User: What surface does the binder cover on this target, the QueD-like queosine biosynthesis protein?

Reply: It lies across a few strands, the loops beside them and a helical patch. All structures and outcomes here come from computation, not experiment.

User: Here is the target: MITVTVKHHFSAGHRIPGLPGPGGKCTNLHGHTFGVEWTFRTDSVLVEGIEFAAVKKVLRDWVNTNLDHGYILGVDDTVVISFLEELGSKHYLLSTPPTTEAIASEIATATMVLLPNDDLVSVLVTEGPHNEARWSK

And here is the starting binder: QKKKFNFNDDADDLVFAFWFLFGDNDDGDDGYFFSPSEMEFDLEFALEMAEKYSKMSPSKRKRFRELFGVNFAEDFDVEDALRRLKRALQ

The first mutant changes binder glutamate 48 to lysine, phenylalanine 64 to tryptophan and phenylalanine 68 to aspartate. On the target, Glu48 hydrogen-bonds to His69, Phe64 rests against Phe83, and Phe68 against Leu29 and Tyr71. What happens?

Reply: It underperforms the starting design badly in silico, with no reliable placement on the target. Putting a charge against nonpolar Leu29 may be costly, but the three substitutions cannot be separated.

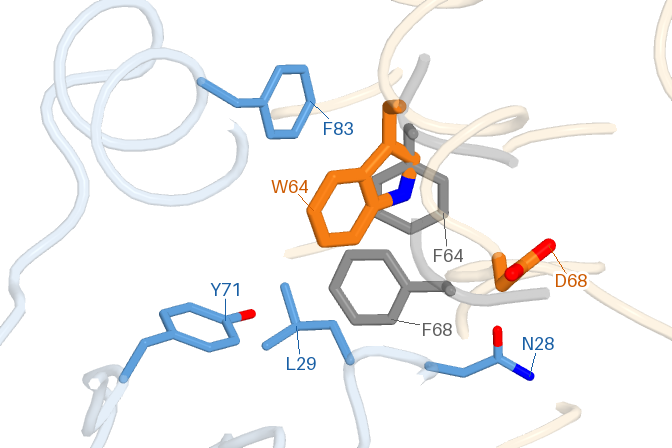
Phenylalanine 68 to aspartate and phenylalanine 64 to tryptophan, overlaid on the earlier pose near target Leu29, Tyr71 and Phe83, with old side chains gray, new ones orange and target residues blue. Each close-up shows one of several predicted models, with close polar atoms joined by dashes; only those that persist from model to model count as bonds in the text.

User: What about lysine 60 to glutamine, in the third helix? The lysine only grazes target Phe83 and Glu86.

Reply: This is expected to help, and the mutant becomes the parent, the design that new substitutions build on. Gln60 hydrogen-bonds to Glu86. Its shorter, neutral side chain probably fits this partly nonpolar edge better.

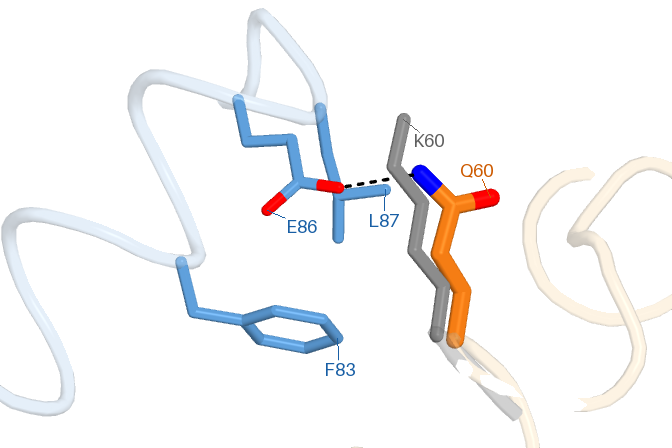
Lysine 60 to glutamine, beside target Phe83, Glu86 and Leu87.

User: And phenylalanine 41 to leucine with leucine 67 to arginine? Phe41 brushes target Thr33. Leu67 sits against target Leu29, Val80 and Phe83, with a backbone hydrogen bond to Leu29.

Reply: The pair is expected to hurt greatly, so the parent stays. No dependable pose emerges. Arginine would bring charge into a greasy patch, a plausible cause, though Leu41 may contribute.

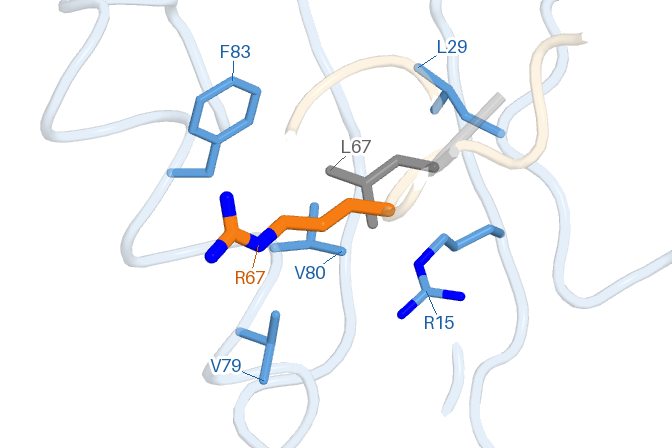
Leucine 67 to arginine, near target Leu29, Val80 and Phe83.

User: Next are leucine 21 to phenylalanine and methionine 49 to glutamine. Leu21, in the first helix, shares a backbone hydrogen bond with target Gly31. Met49, in the second, touches target Tyr71.

Reply: The mutant outperforms the parent in silico and replaces it. Phe21 lies against target Gly31 and His32, while Gln49 keeps the Tyr71 contact and adds a hydrogen bond. Binder Gln60 also settles against Phe83. An amide suits tyrosine's hydroxyl, but either substitution could supply the gain.

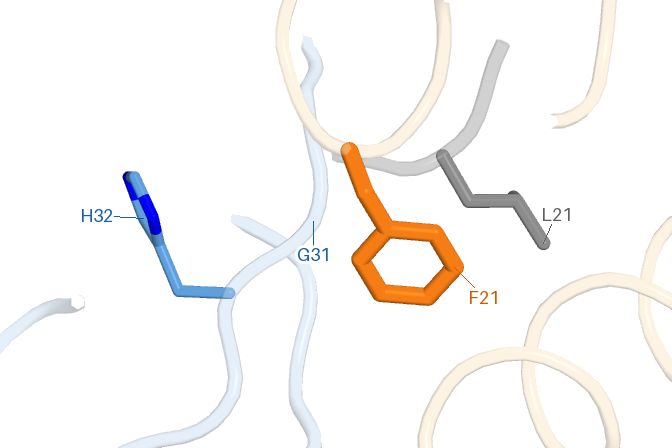
Leucine 21 to phenylalanine, by target Gly31 and His32, with the old binder overlaid on the new pose.

User: How about phenylalanine 41 to asparagine with phenylalanine 64 to tryptophan? Phe41 now covers target His9, Phe10, Ser11 and Thr33, and Phe64 meets Phe83.

Reply: Together they are expected to help, and both carry forward. Asn41 hydrogen-bonds to target Ser11, Asp68 and His69, while Trp64 stays against Phe83. Binder Phe22 takes over Phe21's contacts, and Phe34 reaches target Thr33. A small amide seems well matched to this polar spot, although its share of the gain is unknown.

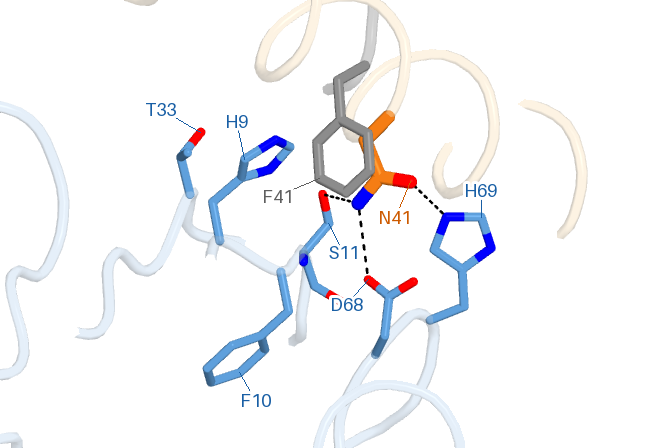
Phenylalanine 41 to asparagine, among target His9, Ser11, Thr33, Asp68 and His69.

User: Take glutamate 38 to phenylalanine and methionine 56 to lysine. Glu38 lies against target His9 and Thr33, and the loop residue Met56 against Leu87.

Reply: In silico this underperforms, leaving the parent in place. Both new residues keep those partners, but binder Ser37 loses its hydrogen bond to His9 and Gln60 leaves Phe83, while Lys52 gains a bond to target Gly88. The ring may disturb the fit at His9, or lysine may suit Leu87 poorly.

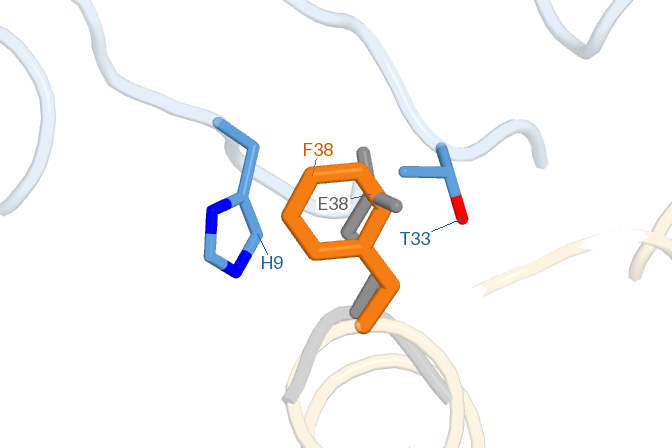
Glutamate 38 to phenylalanine, beside target His9 and Thr33.

User: What of tyrosine 32 to leucine, glutamate 38 to glutamine and tryptophan 64 to isoleucine? Tyr32 skims target Thr33, Glu38 touches His9 and Thr33, and Trp64 touches Phe83.

Reply: It underperforms by a wide margin in silico and is dropped. Leu32 has no lasting contact, while Gln38 and Ile64 keep their partners. Hydrogen bonds from binder Ser37 to His9 and Asp42 to Ser11 disappear. Both Glu38 replacements coincide with losing the His9 bond, so glutamate may help organize that spot.

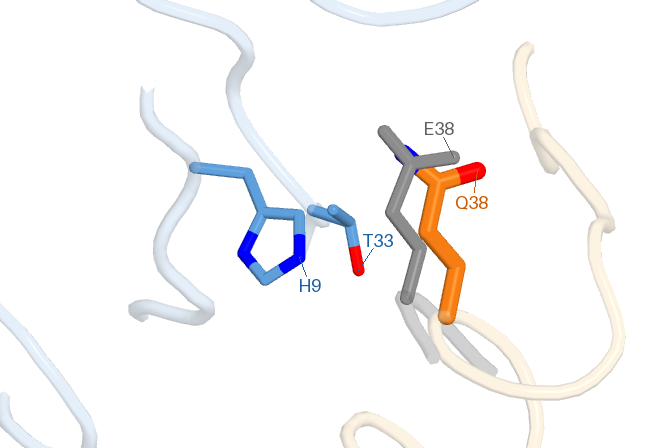
Glutamate 38 to glutamine, beside target His9 and Thr33.

User: Suppose we change asparagine 25 to phenylalanine, asparagine 41 to phenylalanine and phenylalanine 68 to glutamine. Asn25 has no regular partner, Asn41 bonds to target Ser11, Asp68 and His69, and Phe68 touches Leu29, His30 and Tyr71.

Reply: These are expected to hurt and are not kept. The binder shifts: Phe41 only brushes Thr33, Gln68 bonds to Leu29's backbone, and Trp64 gains target Leu29, Tyr71 and Leu84. Phe25 finds no partner. Losing Asn41's hydrogen bonds is a likely cost, along with contacts lost by binder Phe22, Phe34 and Ser37.

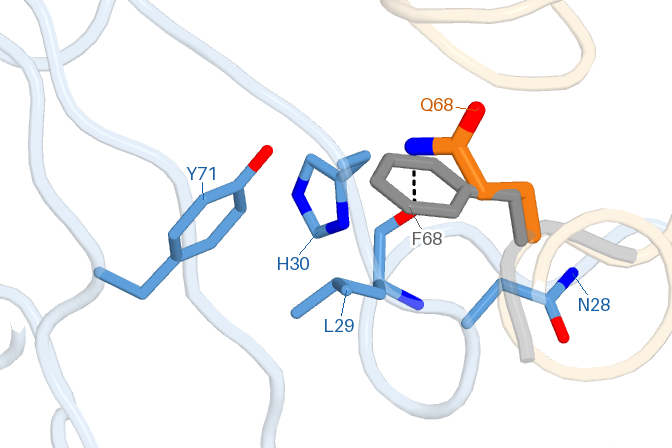
Phenylalanine 68 to glutamine, near target Leu29, His30 and Tyr71.

User: And aspartate 24 to proline with alanine 81 to isoleucine? Asp24, in a loop, grazes target Lys25 and His32. Ala81, in the fourth helix, is off the interface.

Reply: The mutant roughly matches the parent in silico, and the parent stays. Neither new residue holds a target contact, so probably little is at stake.

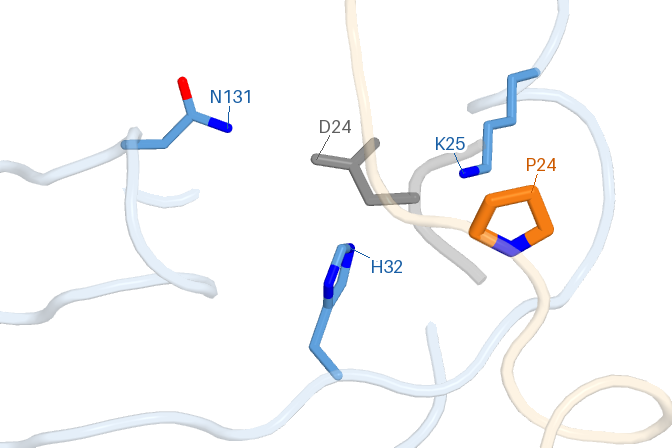
Aspartate 24 to proline, near target Lys25 and His32.

User: Consider phenylalanine 34 to tyrosine, phenylalanine 68 to alanine and arginine 84 to alanine. Phe34, in a loop, touches target Thr33, Gly128 and Pro129. Phe68 touches Leu29, His30 and Tyr71, and Arg84 has no stable partner.

Reply: This one outperforms in silico and is the new parent. Tyr34 keeps Thr33 and Gly128, Ala68 only skims target Asn28 and Leu29, and Ala84 stays off the interface. The contacts don't explain the gain, but a ring at binder position 68 appears dispensable.

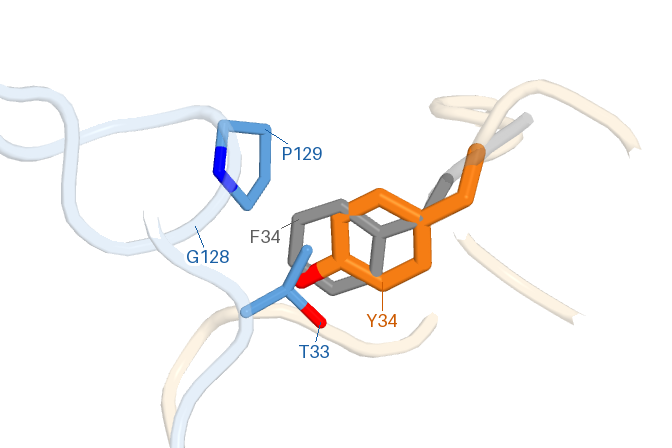
Phenylalanine 34 to tyrosine, by target Thr33, Gly128 and Pro129.

User: What about binder glycine 31 to aspartate, phenylalanine 33 to leucine and aspartate 42 to methionine? The first two are loop residues without steady partners. Asp42 hydrogen-bonds to target Ser11 and Thr33.

Reply: They are expected to hurt severely, and the parent stands. Met42 hardly reaches either partner, and the loop residues still make no contact. Methionine cannot replace a carboxylate's hydrogen bonds to those hydroxyls, which likely explains part of the loss.

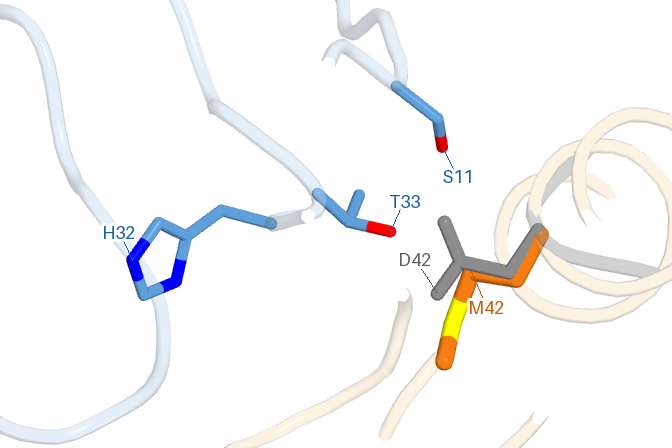
Aspartate 42 to methionine, near target Ser11, His32 and Thr33.

User: And just phenylalanine 33 to leucine with aspartate 42 to methionine, at that same Ser11 and Thr33 site?

Reply: This also underperforms the parent in silico, though less steeply, and is dropped. Met42 again lacks the hydrogen bonds, and new contacts from binder Phe21 and Asn41 do not compensate. The comparison suggests that binder Asp31 adds a cost in this combination, perhaps by restricting the loop.

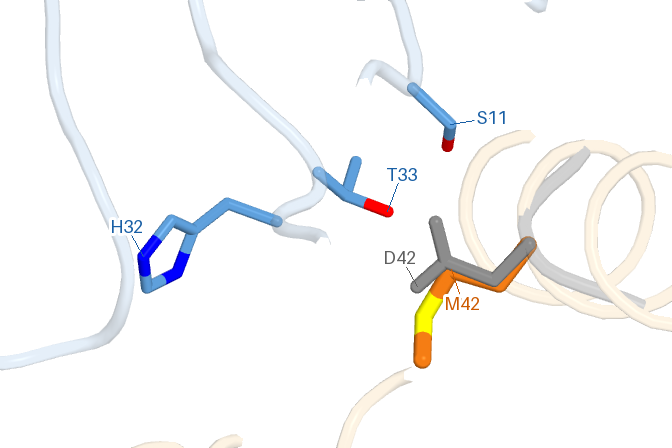
Aspartate 42 to methionine, by target Ser11 and Thr33.

User: How does aspartate 24 to proline fare with glutamate 40 to lysine? Asp24 brushes target Lys25, and Glu40 has no consistent contact.

Reply: Little change is expected, so neither is kept. Pro24's backbone bonds to Lys25, binder Phe33 meets target Pro129, and Lys40 has no partner. These peripheral contacts seem to count for little.

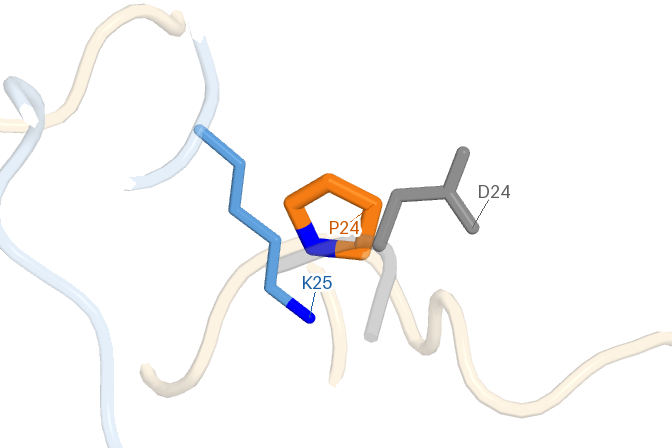
Aspartate 24 to proline, beside target Lys25.

User: Now binder glycine 31 to aspartate with glutamate 48 to valine. The glycine has no steady partner, and Glu48 hydrogen-bonds to target His69.

Reply: It comes out about level in silico, and the parent remains. Val48 just grazes His69, Asp31 makes no contact, and binder Lys52 bonds to target Gly88's backbone. Glu48's bond looks expendable, and Asp31's cost seems to depend on context.

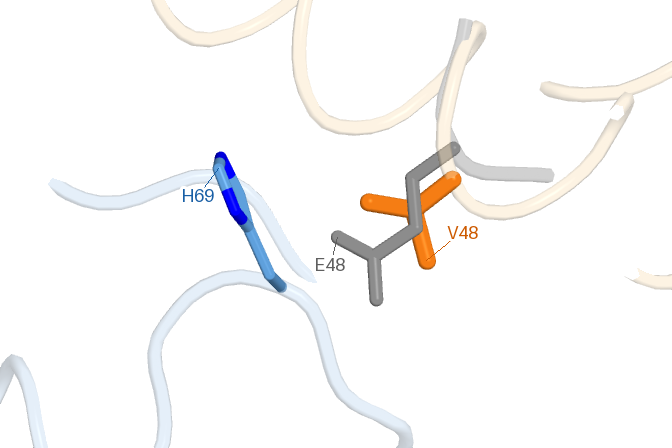
Glutamate 48 to valine, beside target His69.

User: What about aspartate 30 to proline, serine 37 to asparagine and asparagine 41 to threonine? Asp30 hydrogen-bonds to target His130, Ser37 to His9, and Asn41 to Ser11, Asp68 and His69.

Reply: That combination is expected to hurt and is discarded. Pro30 loses His130, Asn37 only brushes His9, and Thr41 lies against target Phe10 and Ser11, with a backbone bond to Ser11. Binder Glu48 also releases His69, though Phe45's backbone picks it up. The thinner hydrogen-bond network is the probable cause.

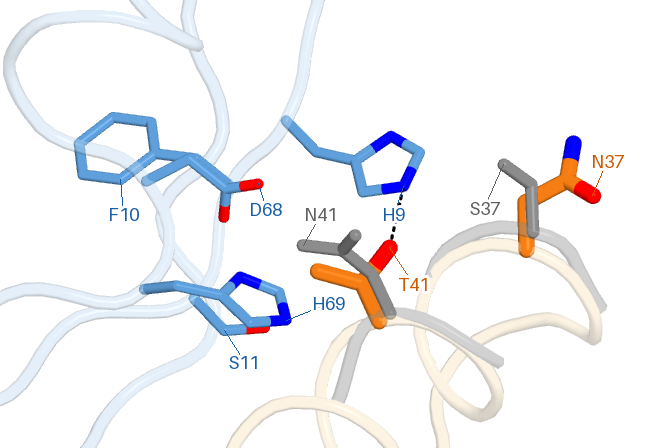
Asparagine 41 to threonine and serine 37 to asparagine, near target His9, Ser11, Asp68 and His69.

User: And serine 54 to alanine with valine 70 to alanine? Neither has a lasting target contact.

Reply: The mutant underperforms in silico, so the parent is retained. Both alanines stay off the interface, and binder Asp27 gains target His130. The contacts offer no explanation; the binder's own fold may be affected.

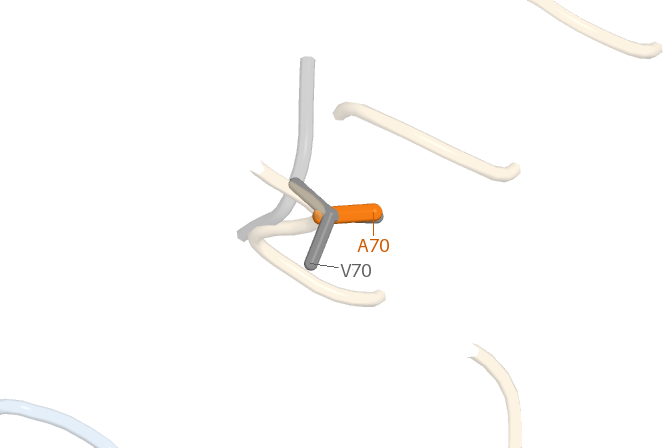
Valine 70 to alanine, with no target residue close enough to draw.

User: Then lysine 52 to isoleucine with alanine 73 to isoleucine? Lys52 skims target Ser89 and Lys90, and Ala73 has no partner.

Reply: No real difference is expected, and the parent stays. Ile52 brushes Ser89 and Ile73 remains unengaged, so the added nonpolar bulk apparently finds little to cover.

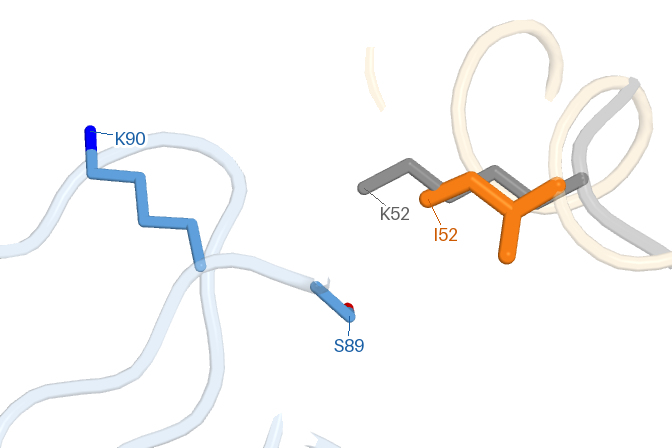
Lysine 52 to isoleucine, near target Ser89 and Lys90.

User: What about aspartate 27 to asparagine with glutamate 48 to serine? Asp27 grazes target Pro129, and Glu48 bonds to His69.

Reply: In silico it is about even with the parent, which stays. Asn27 rests against target His130 and Ser48 only skims His69. Binder Phe45 takes over Asn41's backbone bond to His69, and Asn41 gains one to Ser11, so the network appears adaptable.

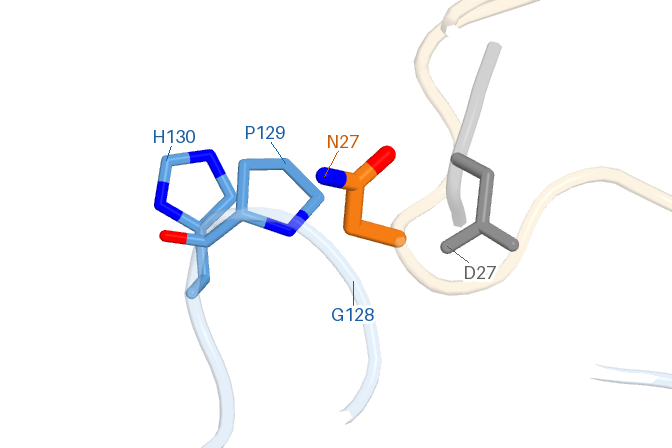
Aspartate 27 to asparagine, near target Pro129 and His130, with the old binder overlaid on the new pose.

User: And glycine 23 to alanine with glutamate 48 to alanine? Gly23, in a loop, has no steady partner, while Glu48 has its bond to target His69.

Reply: These are expected to hurt, and neither carries forward. Ala23 grazes target Gly31 and Ala48 loses His69, whose backbone bond again passes from binder Asn41 to Phe45. Since valine and serine are tolerated at 48, the loop may need its flexible glycine, though Ala48 is not cleared.

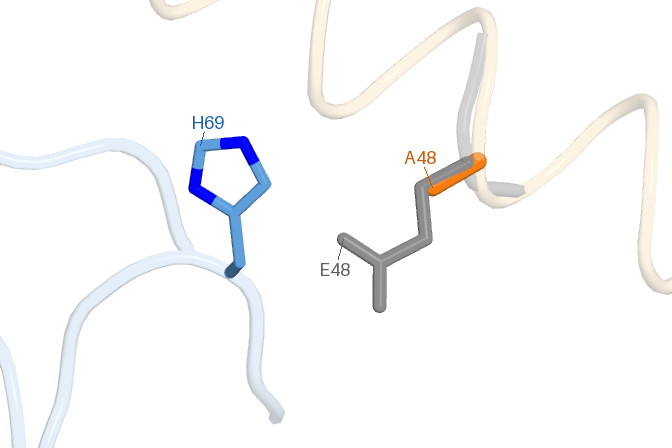
Glutamate 48 to alanine, beside target His69.

User: Which design is best overall?

Reply: The current parent, which far outperforms the start in silico and has a confidently predicted interface. It carries Phe21, Tyr34, Asn41, Gln49, Gln60, Trp64, Ala68 and Ala84.

Its sequence is: QKKKFNFNDDADDLVFAFWFFFGDNDDGDDGYFYSPSEMENDLEFALEQAEKYSKMSPSQRKRWRELAGVNFAEDFDVEDALRALKRALQ

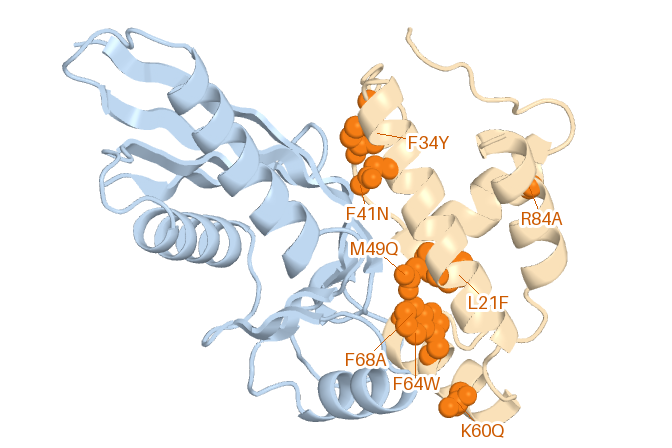
The whole final complex, target pale blue and binder pale orange, with side chains that differ from the start as orange spheres.

User: What does this target want from a binder?

Reply: The predictions favor a polar center flanked by nonpolar contacts. On the binder's second helix, that means Ser37 and Glu38 at target His9, and short hydrogen-bonding residues, Asn41 and Asp42, at target Ser11, Thr33, Asp68 and His69. Binder Phe45 covers the adjoining strand, and Gln49 offers an amide to target Tyr71.

The target's helical patch, Val80, Phe83 and Leu87, suits nonpolar binder residues Met56, Trp64 and Leu67, with Gln60 bonding to target Glu86. On the other flank, binder Phe22 and Tyr34 lay rings against the target, and Asp30 bonds to target His130.

Binder positions 24, 48 and 52 tolerate some variation, and 68 can be small. The predictions argue against nonpolar residues at 41 and 42, charges at 67 and 68, and replacing Glu38. Most of this rests on combined substitutions; only Gln60's predicted benefit is seen on its own.